# Mutations in a minibinder against the phosphate transport accessory protein PhoU

This mostly helical site on bacterial PhoU poses a problem of mixed chemistry. Methionines and leucines lie beside charged side chains and exposed backbone, so a binder must cover nonpolar surface without stranding polar groups away from water.

Target sequence: MRNRFDRQLLRLNQEMIDMGSLCEEMITAAAKIVATRDKELMDDIVTMEEEINQKERDIERICMKLLMQQQPVASDLRVISAAMKMVSDMERIGDQACDITGIVKKDAEVLTIRGNTHLDKMAKATISMVSKSIQSFIKQNLVIAHEVIEQDDIVDELFNRVKKETISLIHEDPGKGEECVAIVMIAKYFERIGDHASNIAEWVEFAITGEYKGGSL

Starting binder, 63 residues: SNEKARELIEFLRELAKKLRRKIRERSGGGDDDDDFSVAQYRFLLRRTEKFKRFEERKLRRNQ

Computed backbone of the complex, before any changes:
Amino acid sequence: MRNRFDRQLLRLNQEMIDMGSLCEEMITAAAKIVATRDKELMDDIVTMEEEINQKERDIERICMKLLMQQQPVASDLRVISAAMKMVSDMERIGDQACDITGIVKKDAEVLTIRGNTHLDKMAKATISMVSKSIQSFIKQNLVIAHEVIEQDDIVDELFNRVKKETISLIHEDPGKGEECVAIVMIAKYFERIGDHASNIAEWVEFAITGEYKGGSL
Amino acid sequence: SNEKARELIEFLRELAKKLRRKIRERSGGGDDDDDFSVAQYRFLLRRTEKFKRFEERKLRRNQ
């Protein structure tokens, strides 16, 4: 019983690592699609979305099997709970990477706006937050989790700068309106991905400490 | 397969019963100082029921 439970916990951890790696691949692909309009990458993201949805289901199955064991201790229950919450956030990250791709497909000419360096910085900061949020779970490291939560402020500030840049561009060239709207929508999806990475870090804090600061369960 | 889906649905039904029992024990004067609260058990029950309903819908579509 205990050895089987411990093996399922190890399998849960490995599946969480694998799903996290897929999330990182999807965001990285979305950022590259924004920069390059790589059509092969656009097809790859669709396949990855199917994979991440299946991973979510597989992880939930493992969690349910662990919950059925006779006497998991409270710390195990917290890890299982956190994992179930985290896979929801990871699936949302995948969905939003696909939504970014959809904007690029629809407005193929939109990404010729020169000098949008804040969008590039925003994408990089968001990828870093997701990577760190997953690392915080793998290592059960509260310091890394708190760093991710604090990093969300950087992403929020970069979003505000993207908004200011696009407003100035519309003023200079009103014909750029649709392009600027697409840029702001892409930036909003990166900001939401950052929010989900912050949520993941808060679930790691819950798993370690028993406290959840993001509100009621 | 449909047989595996039915087995999973039964498993999830039994898990839901276990979780409801845990909730009753804590609501009826159980240990509120435990590291794992009634609200946390309710979250697990909601996710178990959601997953069960998903598998039930999938089974109906395959028939």
């Amino acid at each position: 019983m205990r050895n089987r439970f411990d093996r399922q916990l190890l399998r849960l951890n490995q599946e969480m690592i694998d799903m996290g790696s897929l999330c990182e691949e999807m965001i990285t692909a979305a950022a590259k699609i924004v920069a390059t309009r790589d059509k092969e990458l656009m097809d790859d993201i669709v396949t990855m979305e199917e994979e991440i949805n299946q991973k979510e289901r597989d992880i939930e199955r493992i969690c349910m099997k662990l919950l059925m064991q006779q006497q998991p201790v409270a710390s195990d229950l917290r890890v299982i709970s956190a994992a179930m919450k985290m896979v929801s956030d990871m699936e949302r990250i995948g969905d939003q990477a696909c939504d970014i791709t959809g904007i690029v497909k629809k407005d193929a000419e939109v990404l010729t706006i020169r000098g949008n360096t804040h969008l590039d910085k925003m994408a990089k900061a968001t990828i870093s937050m997701v990577s760190k949020s997953i690392q915080s779970f793998i290592k059960q490291n509260l310091v890394i989790a708190h760093e991710v939560i604090e990093q969300d402020d950087i992403v929020d500030e970069l979003f505000n700068r993207v908004k200011k840049e696009t407003i100035s561009l519309i003023h200079e060239d009103p014909g750029k309106g649709e392009e600027c709207v697409a840029i702001v929508m892409i930036a909003k999806y990166f900001e939401r991905i950052g929010d989900h990475a912050s949520n993941i870090a808060e679930w790691v804090e819950f798993a370690i400490t028993g406290e959840y600061k993001g509100g009621s369960l | 397969s449909n047989e595996k889906a039915r087995e999973l649905i039964e498993f999830l039904r039994e898990l839901a019963k276990k979780l409801r029992r845990k909730i009753r024990e804590r609501s009826g004067g159980g240990d509120d100082d435990d590291d794992f609260s009634v609200a946390q058990y309710r979250f697990l029950l909601r996710r178990t029921e959601k997953f069960k309903r998903f598998e039930e819908r999938k089974l109906r579509r395959n028939q």

All structures and effects on binding described here are computed predictions, and none is measured. Each variant derives from the best design so far, called the reference, and its mutations are carried forward only where stated.

## K22L and R47K

When K22L and R47K are applied, binding is predicted to weaken. In the reference, binder Lys22 has no steady partner, whereas Arg47, on the second helix, forms a salt bridge with target Glu60 and hydrogen bonds to Ser88 and the Met84 backbone. Lysine probably cannot reproduce this network, but the variant has no reliable modelled pose in which to check.

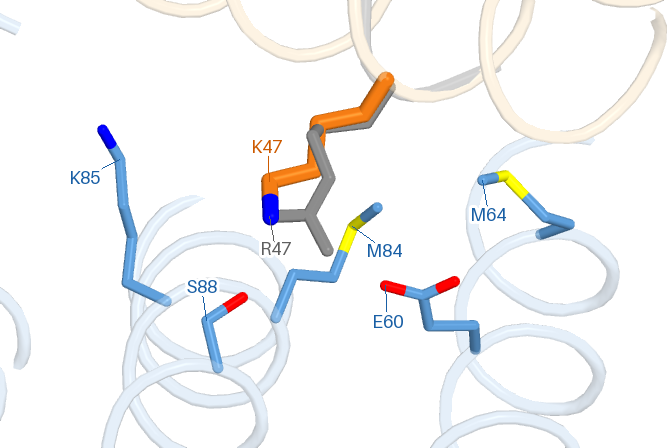
R47K near target Glu60, Met84 and Ser88, with the variant overlaid on the reference pose, the old side chain gray, the new one orange and target residues blue. Here and below, any dashes link polar atoms that lie close in one sampled model; only those that persist from model to model count as bonds in the text.

## E14R, Q40L and R47K

With E14R, Q40L and R47K, the expected hold on the target is looser. Binder Glu14 originally grazes target Met68, and binder Gln40 rests against target Phe206 and Leu217. Again the variant cannot be placed with confidence. R47K, common to both losses, is a plausible cause, although it is not tested alone.

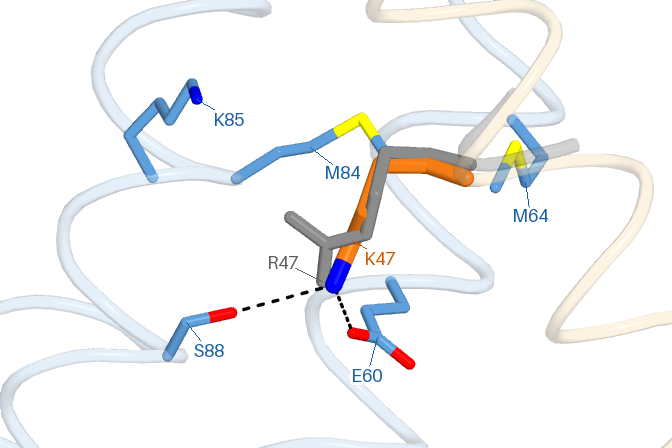
R47K beside target Glu60, Met64, Met84, Lys85 and Ser88.

## L8E and F36Q

Following L8E and F36Q, the design is predicted to bind far more strongly, and it becomes the reference. On the binder's first helix, Leu8 hardly reaches target Arg61, whereas Glu8 lies against it and forms a salt bridge. On the second, Phe36 gives up packing against target Leu77 and Arg78, and its replacement, Gln36, hydrogen bonds to the backbone of target Gly210.

The pose also shifts, and binder Gln40 gains packing with target Leu77 and hydrogen bonds to Ser81 and the Arg78 backbone. Charge pairing and better seating may both contribute, and neither mutation can take sole credit.

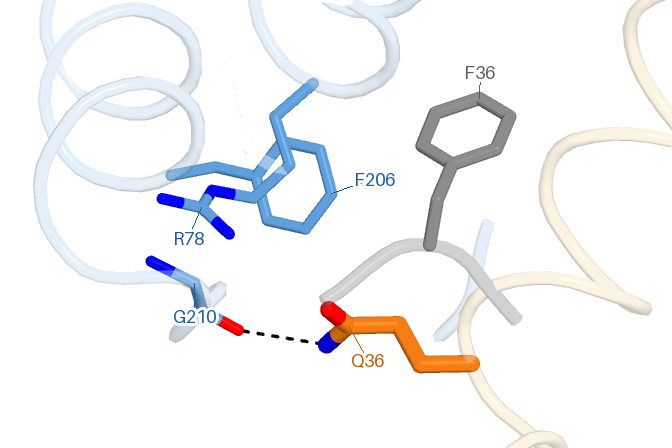
F36Q near target Arg78, Phe206 and Gly210, with the old binder overlaid on the new pose.

## E14R, K18E and Y41F

The combination of E14R, K18E and Y41F is of interest because it greatly impairs predicted binding. Binder Lys18 donates hydrogen bonds to the target backbone at Leu67, Met68 and Gln70, while Glu18 finds no stable contact. A carboxylate cannot donate to backbone carbonyls, which may explain the loss. Binder residue 14 still skims target Met68, and residue 41 still meets target Leu77. New packing of binder Thr48 against target Met64 does not compensate.

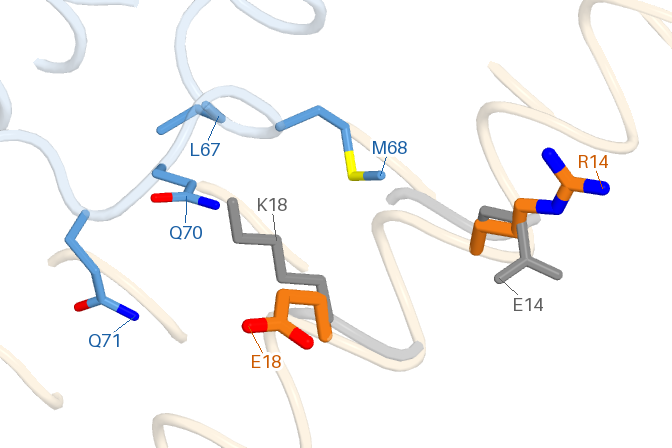
K18E and E14R beside target Leu67, Met68, Gln70 and Gln71.

## Q36T, F43W and F54Y

Computed binding strength for the Q36T, F43W and F54Y variant seems lower than for the reference. The binder's shorter Thr36 loses the bond to target Gly210. Both enlarged rings keep their target partners, Met84 and Lys85 for Trp43 and Arg57 for Tyr54. Elsewhere, binder Gln40 loses target Arg78 and Leu217, and binder Arg47 loses target Ser88, suggesting a disturbance that spreads along the helix.

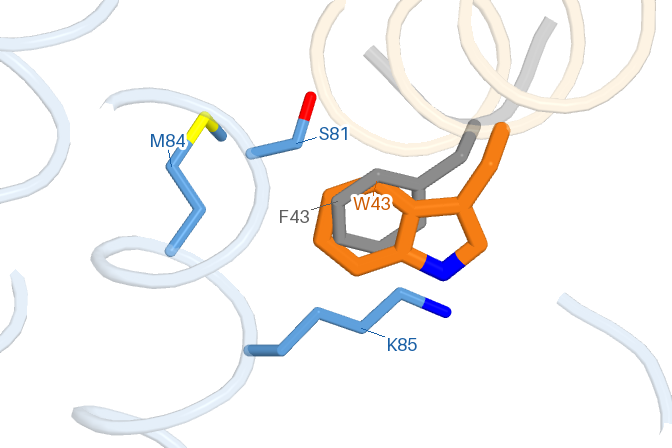
F43W beside target Ser81, Met84 and Lys85.

## E14R, A39M and F54Y

When E14R, A39M and F54Y are introduced, modelled binding strengthens, and all three enter the reference. Before and after, binder residues 14 and 39 only brush target Met68 and Leu217, respectively, and the ring at 54 lies against target Arg57. The contacts do not explain the gain.

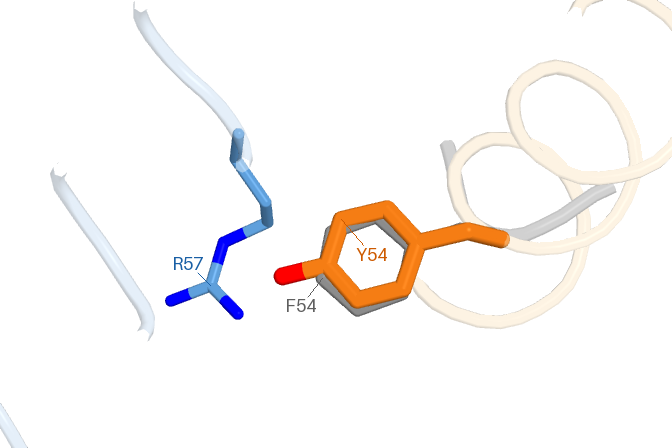
F54Y beside target Arg57.

## R14E and R26N

With R14E and R26N, the predicted hold is about as tight as before, and the reference stays. The restored binder Glu14 packs against target Met68, while Asn26 loses the marginal contact of Arg26 with target Gln71. Unless the effects cancel, neither arginine appears important.

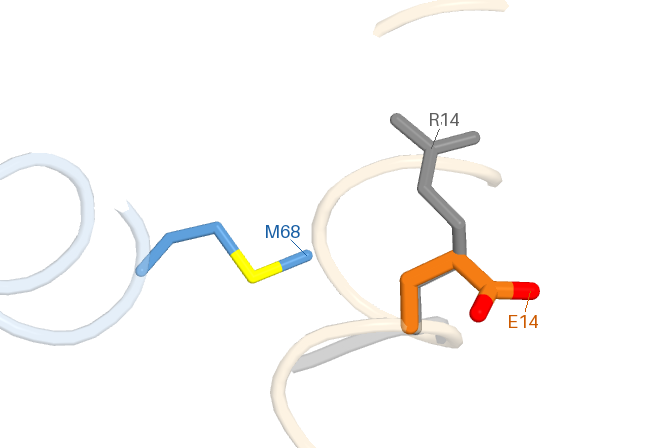
R14E beside target Met68.

## K22L, R46F and F51H

Following K22L, R46F and F51H, the design is expected to bind more weakly. Binder Leu22 still touches target Gln71 but cannot hydrogen bond to it as Lys22 now does, and binder Phe46 loses the bond from Arg46 to the target's Leu217 backbone. Binder Phe51 spans target Arg57, Glu60, Arg61 and Met64, of which the smaller histidine keeps only Met64. The bond from binder Arg47 to target Ser88 also disappears, so several losses may add up.

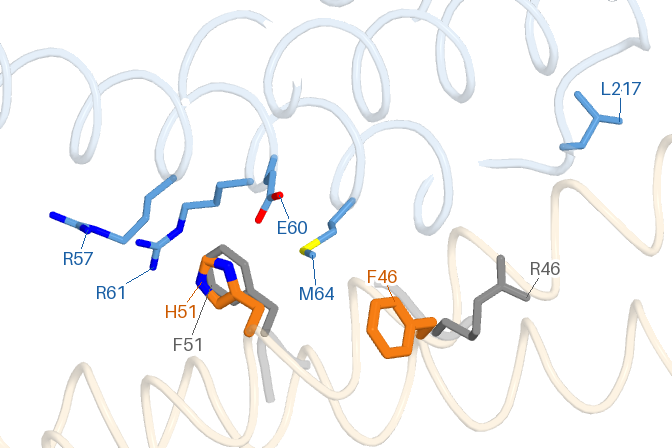
F51H and R46F with target Arg57, Glu60, Arg61, Met64 and Leu217.

## L44A and R47K

The pairing of L44A and R47K merits attention because it sharply reduces predicted binding. Binder Leu44 packs against target Leu67, whereas alanine scarcely reaches Leu67 or Met84. Binder Lys47 retains the salt bridge to target Glu60 but loses arginine's packing on Met84 and its bond to Ser88. Conserving the charge thus seems insufficient, at least when nearby nonpolar bulk is also removed.

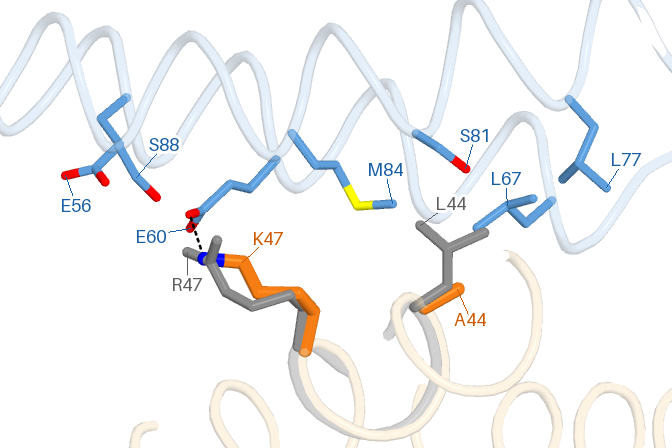
R47K and L44A among target Glu60, Leu67, Met84 and Ser88.

## Q36L, Y41F and F51W

Predicted binding for the Q36L, Y41F and F51W variant is far weaker than for the reference. Binder Leu36 keeps contact with target Phe206 but lacks the amide that bonds to Gly210, and binder Phe41 stays on target Leu77. Binder Trp51 gains a hydrogen bond to target Glu60 while leaving Arg61.

Although binder Gln40 adds a bond to the target's Leu77 backbone, binder Arg47 and Tyr54 lose target Ser88 and Arg57, respectively. The bulkier indole may displace its neighbours.

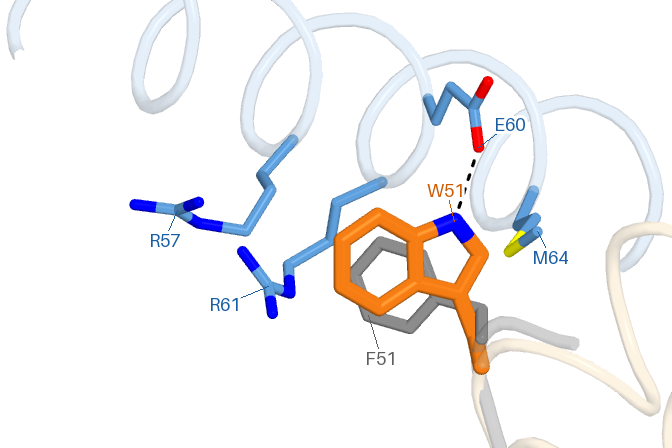
F51W beside target Arg57, Glu60, Arg61 and Met64.

## F11P, K18F and F51R

When F11P, K18F and F51R are applied, binding is expected to weaken greatly. Binder Phe11 covers target Met64, Lys65 and Met68, while proline only grazes Met64 and may distort the first helix. Binder Phe18 replaces lysine's backbone bonds to target Leu67 and Met68 with packing. Binder Arg51 pairs with target Glu60 but brings positive charge close to Arg57 and Arg61.

Binder Lys50 likewise approaches target Arg92. Binder Lys22 loses its bond to target Gln71 and binder Tyr54 leaves target Arg57, losses that new packing of binder Leu44 on target Ser81 does not appear to offset.

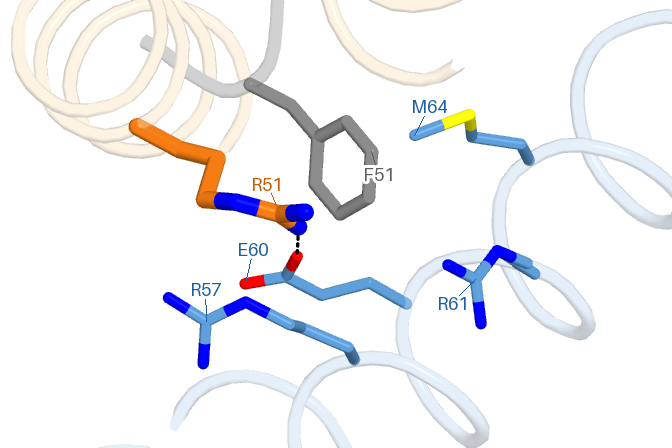
F51R beside target Arg57, Glu60, Arg61 and Met64.

## R14M, L15A and Y41F

With R14M, L15A and Y41F, the computed hold is much looser, and no dependable pose emerges. In the reference, binder Leu15 sits on target Met64, Leu67 and Met68, binder Tyr41 meets target Leu77, and binder Arg14 is peripheral. Alanine would probably leave the nonpolar patch underfilled. However, Y41F recurs in large losses, so the missing hydroxyl may also matter.

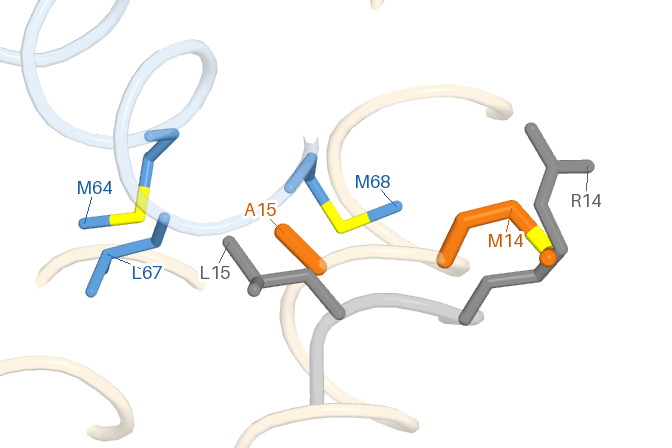
L15A and R14M beside target Met64, Leu67 and Met68.

## R26T, Q36E and F51Q

Following R26T, Q36E and F51Q, the design is predicted to bind more weakly. Binder Thr26 has no steady partner. Binder Glu36 remains on target Phe206 and exchanges the Gly210 bond for a salt bridge with Arg78. Binder Gln51 only skims target Arg61 and Met64, and binder Arg47 again loses target Ser88. The new ion pair apparently fails to repay the lost packing and hydrogen bonds.

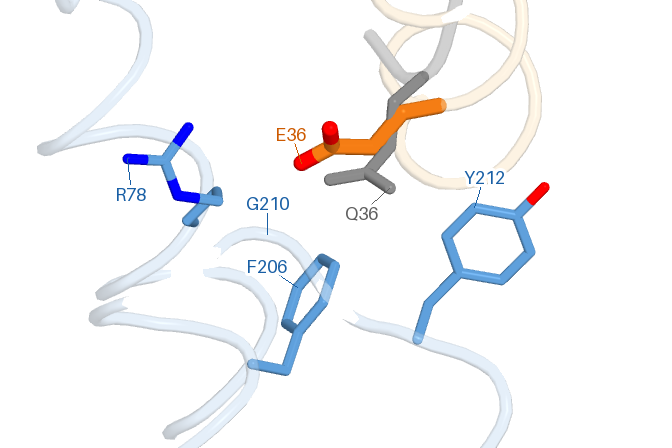
Q36E near target Arg78, Phe206, Gly210 and Tyr212.

## L15F, Y41W and E55K

The set of L15F, Y41W and E55K is notable because it severely impairs modelled binding. The pose is uncertain, so any explanation rests on the reference. Larger rings at binder positions 15 and 41 may crowd the target's Met64, Leu67 and Met68 patch and Leu77, respectively. E55K also replaces a salt-bridge partner of target Arg61 with a like charge.

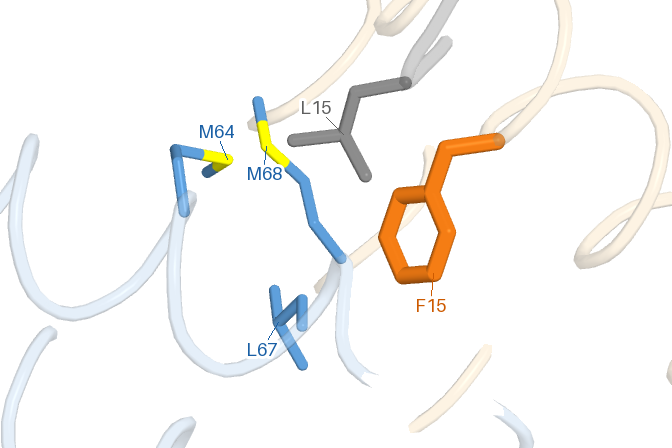
L15F beside target Met64, Leu67 and Met68.

## R14V, R46F and F51Y

Predicted binding strength for the R14V, R46F and F51Y variant seems lower than for the reference. Binder Val14 gains packing against target Met68, but binder Phe46 again forfeits the backbone bond to target Leu217. Binder Tyr51 keeps target Arg57, Glu60 and Met64 while losing Arg61. Either loss could outweigh the added contact.

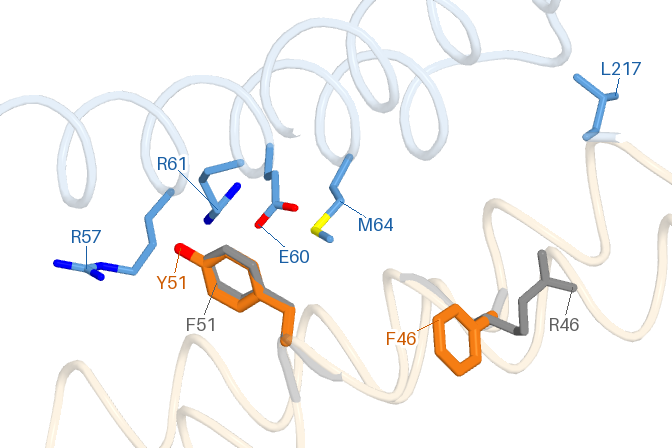
F51Y and R46F with target Arg57, Glu60, Arg61, Met64 and Leu217.

## K18F, Q36Y and R47T

When K18F, Q36Y and R47T are introduced, predicted binding falls steeply, and the binder cannot be reliably positioned. All three original side chains hydrogen bond to the target: Lys18 to the Leu67 and Met68 backbone, Gln36 to the Gly210 backbone, and Arg47 to Ser88. The phenyl ring has no donor, tyrosine has a different reach, and threonine is short and lacks the charge to pair with target Glu60. Several polar anchors are therefore probably lost together.

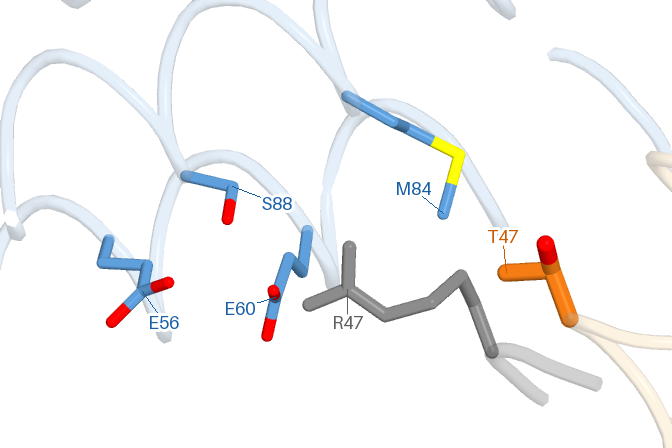
R47T beside target Glu56, Glu60, Met84 and Ser88.

## The design carrying L8E, E14R, F36Q, A39M and F54Y

The best design combines these five mutations. Its interface is modelled with confidence, and it is predicted to bind far more strongly than the starting binder.

Final sequence: SNEKAREEIEFLRRLAKKLRRKIRERSGGGDDDDDQSVMQYRFLLRRTEKFKRYEERKLRRNQ

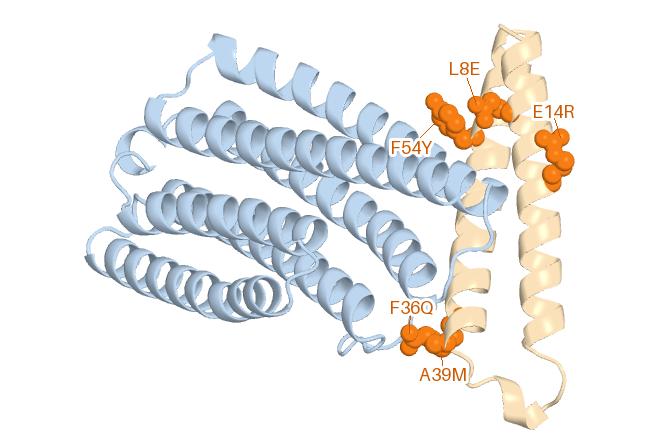
The whole final complex, with the target pale blue, the binder pale orange and side chains that differ from the start as orange spheres.

On the binder's first helix, the predictions favor nonpolar Phe11 and Leu15 over the target patch around Met64 and Met68, followed by the donors Lys18 and Lys22 facing the target backbone and Gln71. They also favor acidic residues at binder positions 8 and 55, opposite target Arg61.

On the second helix, they favor glutamines at 36 and 40 for target Gly210 and Ser81, arginine at 46 for the target's Leu217 backbone, and arginine at 47 to link target Glu60, Met84 and Ser88. Binder Tyr41, Phe43, Leu44, Phe51 and Tyr54 supply the packing, and no variant that replaces Phe51 matches its reference.

Because the mutations occur in groups, these preferences remain inferences. The predictions argue against shrinking or enlarging the central packing residues, placing proline in a contact helix, adding positive charge near target Arg57 and Arg61, and trading hydrogen bonds to the target backbone for nonpolar contact.